# Substitutions in a minibinder against a GNAT family N-acetyltransferase

The target is a GNAT family N-acetyltransferase from Paracoccaceae.

Target sequence: MRAVLREARTTDAAACAAILRDWAAETPWYPRSDPPEAREGAVAARMRQGLGIVAESDRIDGFILLEGGYVACLYVARGARGKGLGARLLDAAKELRPALLLWTHAANTGARAFYEREGFVATGASDGADNAERLPDIEYVWRQGETR

Starting 66-residue minibinder: MRGRYSEEELRRIFARILEDYIEFVYDHPGLGDEERIRRLAEQYGIEEELVREWFYEVWFPYRLTN

The predicted pose of the binder on its target:
Amino acid sequence: MRAVLREARTTDAAACAAILRDWAAETPWYPRSDPPEAREGAVAARMRQGLGIVAESDRIDGFILLEGGYVACLYVARGARGKGLGARLLDAAKELRPALLLWTHAANTGARAFYEREGFVATGASDGADNAERLPDIEYVWRQGETR
Amino acid sequence: MRGRYSEEELRRIFARILEDYIEFVYDHPGLGDEERIRRLAEQYGIEEELVREWFYEVWFPYRLTN
């Protein structure tokens, strides 16, 4: 069944948090310490503060969370990857905002390649001393109408 | 964020700063965090320490990425 994009509801937070949990569990370099209830609560709060979009088939296959131009989350469930859902979610965000900013971990070479392919430009980096995961990250920005 | 501003006031201030920050970093790739903090503080006429606190205690520790 092909996924359809729709606005997220706070009742989607459990399914979205599960995608994050599964991603963390399969990612060897990522710390896996957050309790499930805290992660779900954080996702729900960001849905209330901003705008979420889910890709839904018979389940939620992926989601993006926006706070203004900030992309707080973009995740696709393991079984739904490689099918263009990430690009579809980003395209929806690009229609809503004139510019987008996000961070990805430096070790996440797949995500970095994806964002560069989607027109994002690296604008900064940190060693991670001040982020929640304490891992190096790369800042990426996309702007409407710019060719890089 | 200290007792001069309510939580809602700070959220509104920094939501506005975030939009300008995105355009700012796009136009100045590779500019260091302390220089970004200094320039944003100057642009909004607020103390560098408030911008620095937002940067390191609100914005960066709670960001999620993929």

All structures and binding effects described here are model predictions, not experimental findings.

## Y26→W + Y56→F

Under Y26→W + Y56→F, predicted affinity holds about steady. In binder helix 1, W26 keeps the tyrosine's packing against target V141, R143 and E146, trading R148 for V121. F56, in helix 3, settles against target D130, which Y56 only grazes. Binder W59 meanwhile leaves target Y70 and W103 for E67. Gains and losses may cancel, and the starting design remains the parent.

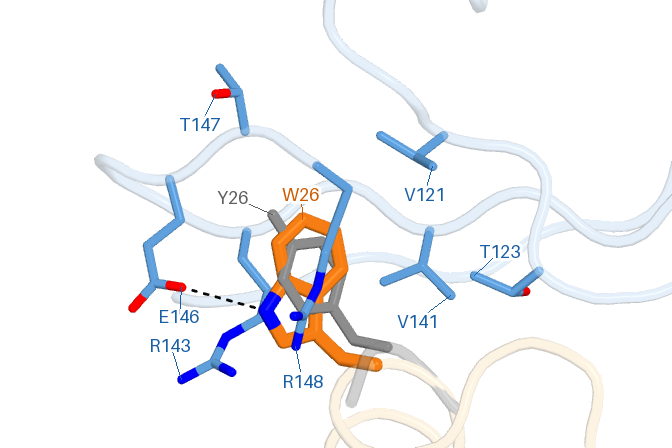
Y26→W, with the old side chain gray, the new one orange, and target residues including V121, V141 and R143 blue. Each close-up shows one of several predicted models, with close polar atoms joined by dashes; the text counts only contacts that most of the models share.

## Y21→N

With Y21→N, predicted binding weakens relative to the parent. Y21, in helix 1, lies against target L101 and hydrogen-bonds to E139. Asparagine is probably too short and polar to cover that leucine, although the variant cannot be placed reliably.

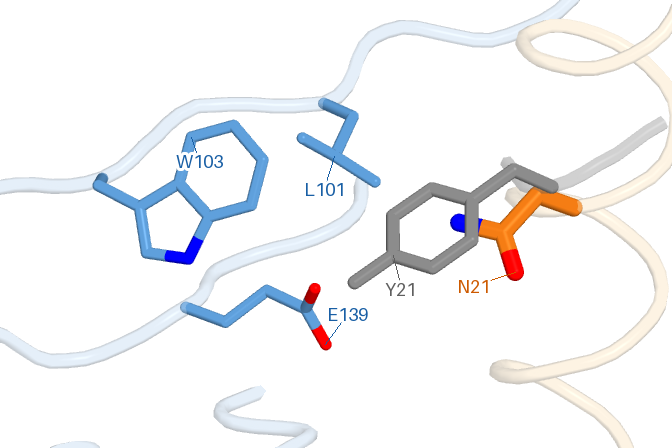
Y21→N beside target L101, W103 and E139.

## E19→D + Y26→K + P61→N

Computed binding for E19→D + Y26→K + P61→N is weaker, with no dependable pose. Neither binder E19 nor P61 touches the target steadily, so suspicion falls on losing the ring against target V141 and R143. Replacing the proline could also alter helix 3.

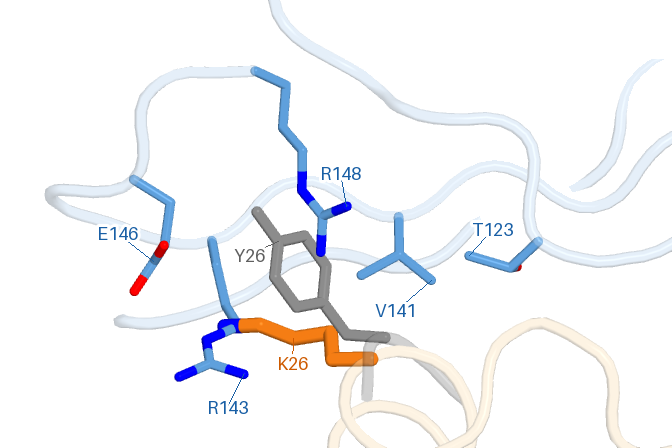
Y26→K, overlaid on the parent's pose, near target V141, R143 and E146.

## L18→Y + R63→V + L64→S

The L18→Y + R63→V + L64→S change seems to hurt modelled binding, leaving the pose uncertain. In the parent, L18 brushes target E67, the L64 backbone hydrogen-bonds to target Y70, and R63 rests on target W103 while pairing with D137. Valine cannot make that salt bridge, a plausible but unisolated cost.

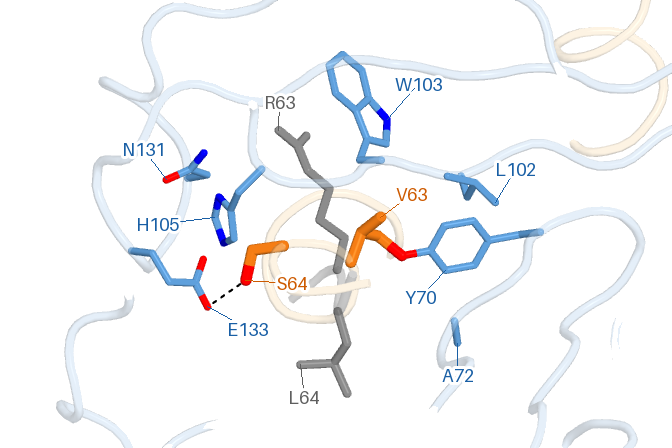
R63→V and L64→S among target Y70, W103 and H105.

## Y26→D + T65→I

Under Y26→D + T65→I, predicted affinity goes down, and no convincing complex emerges. Aspartate replaces a packed ring with a negative charge near target E146. Isoleucine, in the binder's tail, lacks the hydroxyl that bonds to target H105. This variant cannot separate the two effects.

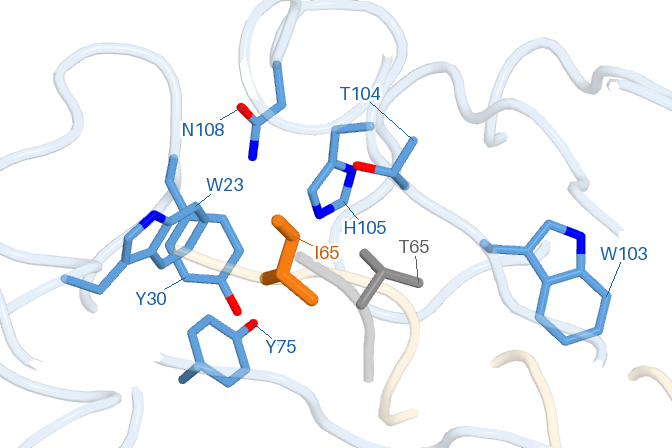
T65→I, overlaid on the parent's pose, near target Y75, W103 and H105.

## P29→L + L64→F

For P29→L + L64→F, the prediction is weakened binding relative to the parent. P29 sits against target T123 and may stiffen the loop after helix 1. L64 bonds to target Y70 through its backbone, which a bulkier side chain might displace. Without a trustworthy pose, both explanations are tentative.

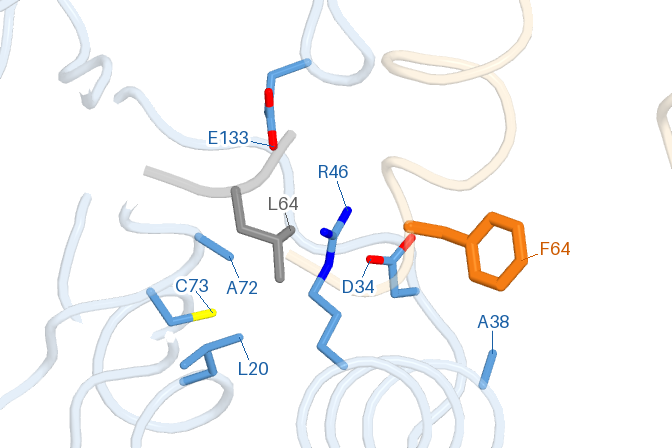
L64→F, overlaid on the parent's pose, near target R46, A72 and C73.

## F60→K + T65→I

Computed binding for F60→K + T65→I is far tighter, and this variant becomes the parent. K60, in helix 3, preserves the phenylalanine's packing against target D130 and adds a salt bridge, a natural fit for a carboxylate. I65 gives up hydrogen bonds to target Y75 and H105 but nestles against W103, T104, H105, N131 and D137.

Binder R63 also pairs with target D130, and binder E19 with target R97. Charge matching probably contributes, though neither substitution is tested alone.

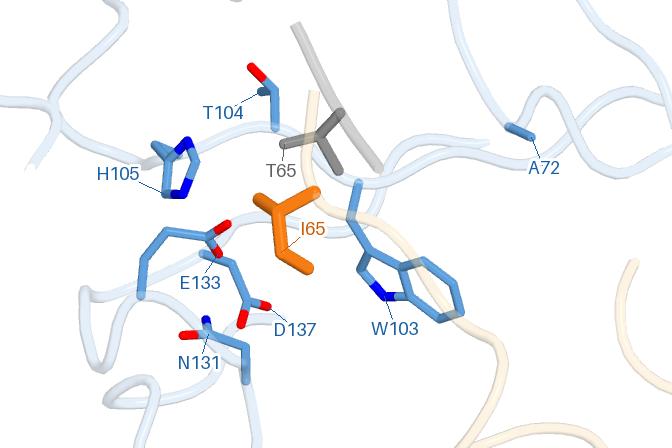
T65→I among target W103, T104, H105, N131 and D137.

## V25→T + I65→F + N66→Q

The V25→T + I65→F + N66→Q change seems to hurt badly, and the prediction settles on no clear pose. The parent's N66 hydrogen-bonds to the backbone of target A72 and L74, while its own backbone bonds along W103 to H105. Enlarging both terminal residues may disrupt this close fit. Threonine also adds polarity where binder V25 meets target T123.

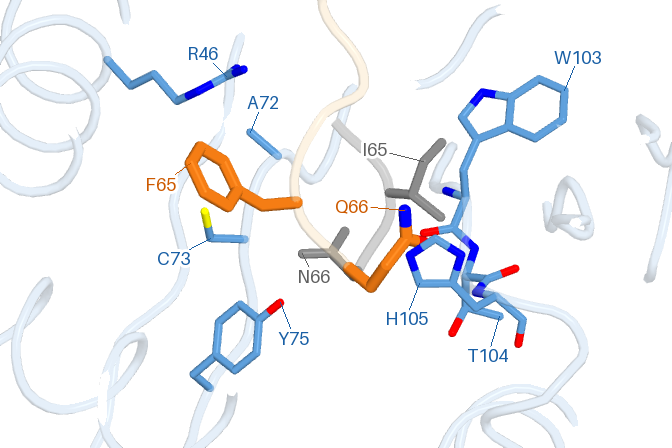
N66→Q and I65→F near target A72, C73, Y75 and W103.

## Y26→F

Under Y26→F, predicted affinity drops sharply. The parent's tyrosine lies across target V121, V141, R143 and E146, and phenylalanine removes only its hydroxyl, yet the variant has no reliable placement. The contacts do not explain so large a loss.

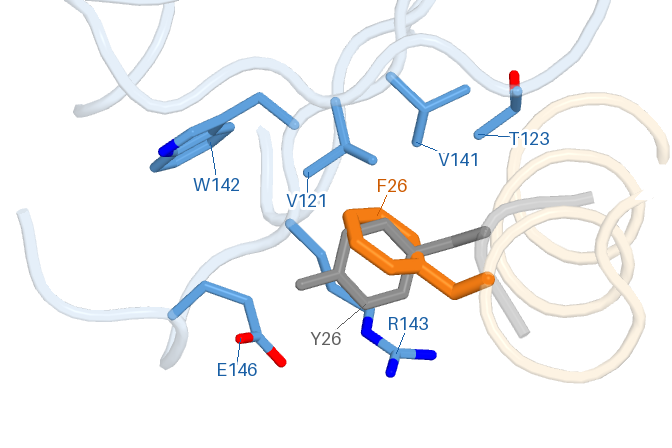
Y26→F beside target V121, V141, R143 and E146.

## E23→H + Y26→F + I65→T

With E23→H + Y26→F + I65→T, predicted binding improves on the parent, and all three substitutions carry forward. H23, in helix 1, exchanges a salt bridge with target R143 for a hydrogen bond and packing. F26 keeps the tyrosine's partners and adds target R148. The restored T65 retains most of the isoleucine's packing and hydrogen-bonds to target D137, while the bridges from binder E19 to target R97 and binder R63 to target D130 disappear.

Since Y26→F alone fares so poorly, its effect appears to depend on the accompanying residues.

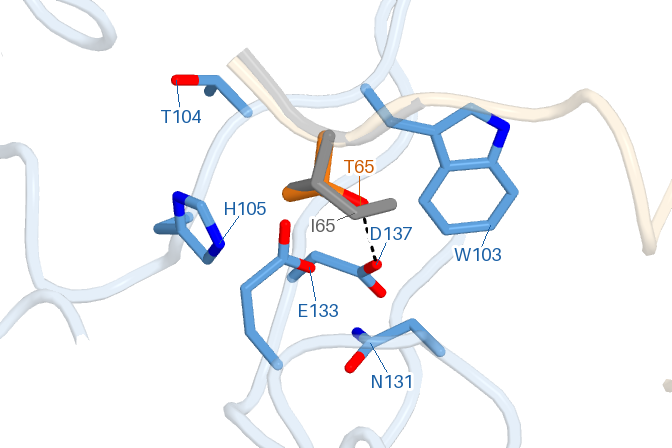
I65→T among target W103, H105 and D137.

## E53→D

Computed binding for E53→D is tighter, making this the new parent. Neither acid at this helix 3 position contacts the target steadily. A hydrogen bond appears between the binder's N66 backbone and target H105, but the contacts offer no direct explanation for the gain.

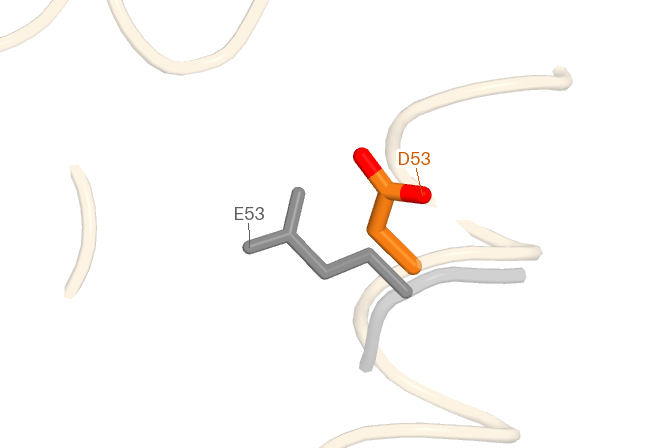
E53→D, with no target residue near enough to draw.

## Y62→N

The Y62→N change seems to help predicted binding and is kept. At the end of helix 3, asparagine preserves the backbone hydrogen bond to target R46 and adds side-chain bonds to R46 and E67. An amide both accepts and donates, which likely suits this pair of opposite charges. The newly gained bond from binder N66 to target H105 is lost.

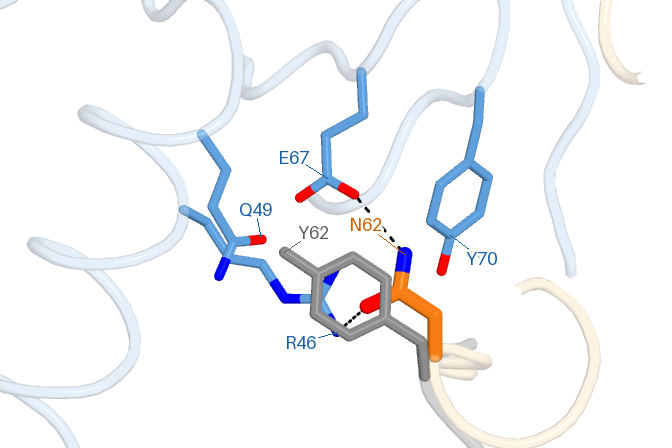
Y62→N beside target R46, Q49, E67 and Y70.

## W59→V

Under W59→V, predicted affinity falls steeply. The tryptophan in helix 3 spans target Y70, L101 and W103, whereas valine scarcely reaches the latter two. The binder shifts, and its P29 and K60 lose their packing against target T123 and D130, respectively. The broad indole probably helps seat the whole interface.

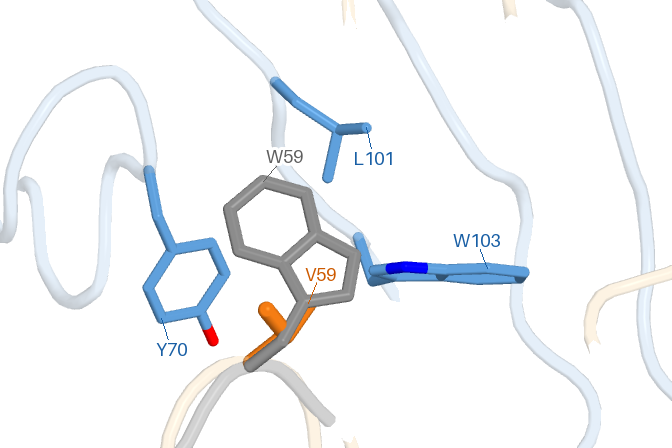
W59→V near target Y70, L101 and W103, with the parent overlaid on the new pose.

## W59→I

For W59→I, predicted binding is greatly weakened relative to the parent, with no credible pose. Isoleucine is larger than valine but still lacks a flat ring, suggesting that hydrophobicity alone is insufficient against target Y70, L101 and W103.

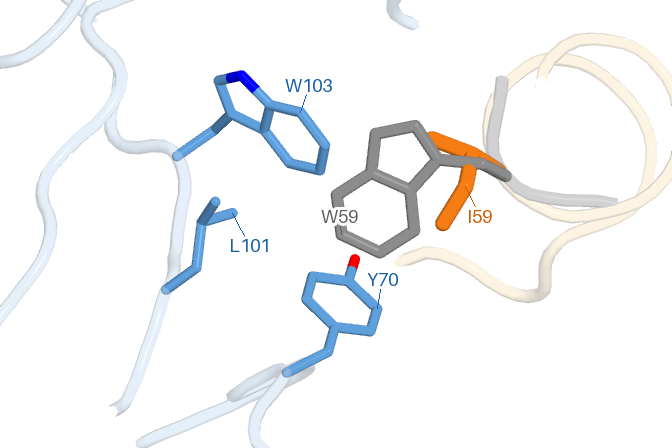
W59→I, overlaid on the parent's pose, near target Y70, L101 and W103.

## L18→A + R36→Q + R63→E

Computed binding for L18→A + R36→Q + R63→E is far weaker, and the binder moves. A18 loses the leucine's glancing contacts. Q36, in helix 2, loses the arginine's salt bridge to target E139 and its bond to the T123 backbone. E63 abandons target W103, S126, D130 and D137, and binder K60 also parts from D130. Removing two positive charges and adding a negative one likely suits this acidic surface poorly.

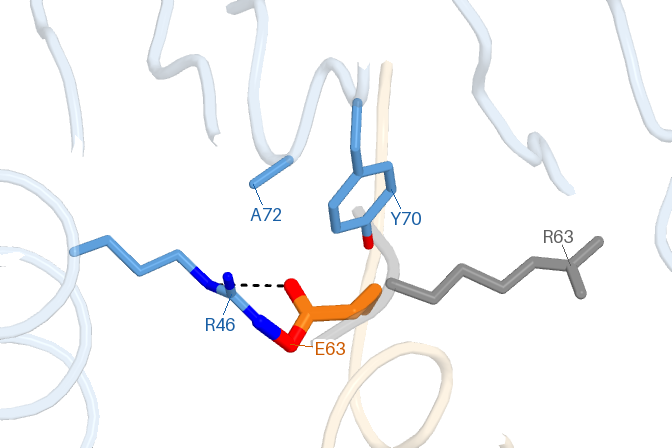
R63→E near target R46, Y70 and A72, with the parent overlaid on the new pose.

## L18→V + R63→V

The L18→V + R63→V change seems to hurt modelled binding severely. In a shifted pose, V18 meets target G69 and Y70, while V63 lies against target C73, without the arginine's bridges to D130 and D137. Binder P29 and G30 also release target T123. Every variant replacing R63 fares worse, which suggests the arginine matters, though each also changes L18.

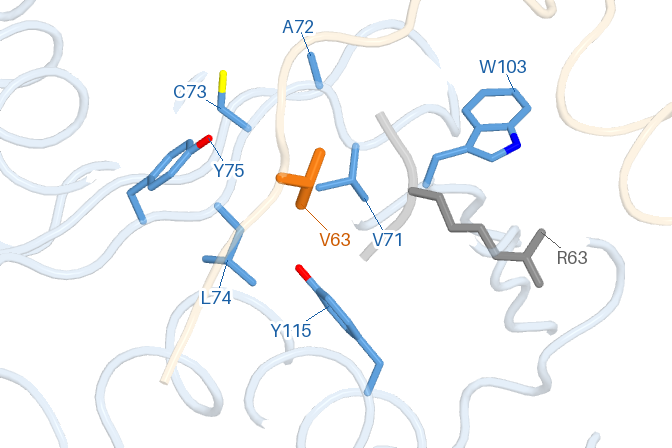
R63→V near target A72, C73 and W103, with the parent overlaid on the new pose.

## E23→H + Y26→F + E53→D + F60→K + Y62→N

The best design carries these five substitutions, with position 65 back to threonine. It is predicted to bind far better than the start, through a confidently modelled interface.

Final sequence: MRGRYSEEELRRIFARILEDYIHFVFDHPGLGDEERIRRLAEQYGIEEELVRDWFYEVWKPNRLTN

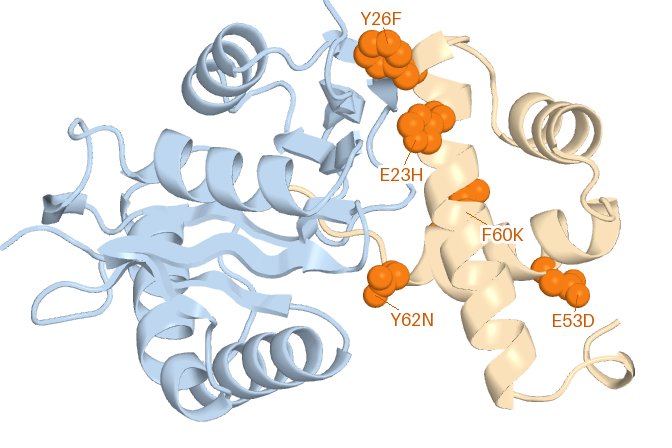
The final complex, with the target pale blue, the binder pale orange and side chains that differ from the start as orange spheres.

## What this target wants from a binder

The predictions favor large aromatic side chains over the target's strands: binder W59 across target Y70, L101 and W103, and binder Y21, alongside I22, on L101. Nearby, binder F26 covers target V121 and V141 and joins H23 and D27 around target R143, although the best ring at position 26 depends on context.

They also favor long, positive side chains facing the target's acids, with binder R36 at E139, K60 at D130, and R63 at D130 and D137. Small polar residues suit the binder's C-terminal end: N62 links target R46 and E67, T65 bonds to target D137, and N66 to target A72 and Y75. Backbone bonds from binder G30 to target T123, and from binder N66 to target W103 through H105, complete the fit.

The predictions argue most directly against shrinking binder W59 or Y21. Less certainly, because those substitutions come in combination, they disfavor a charge at position 26, removing the interface arginines, or enlarging the last two residues together.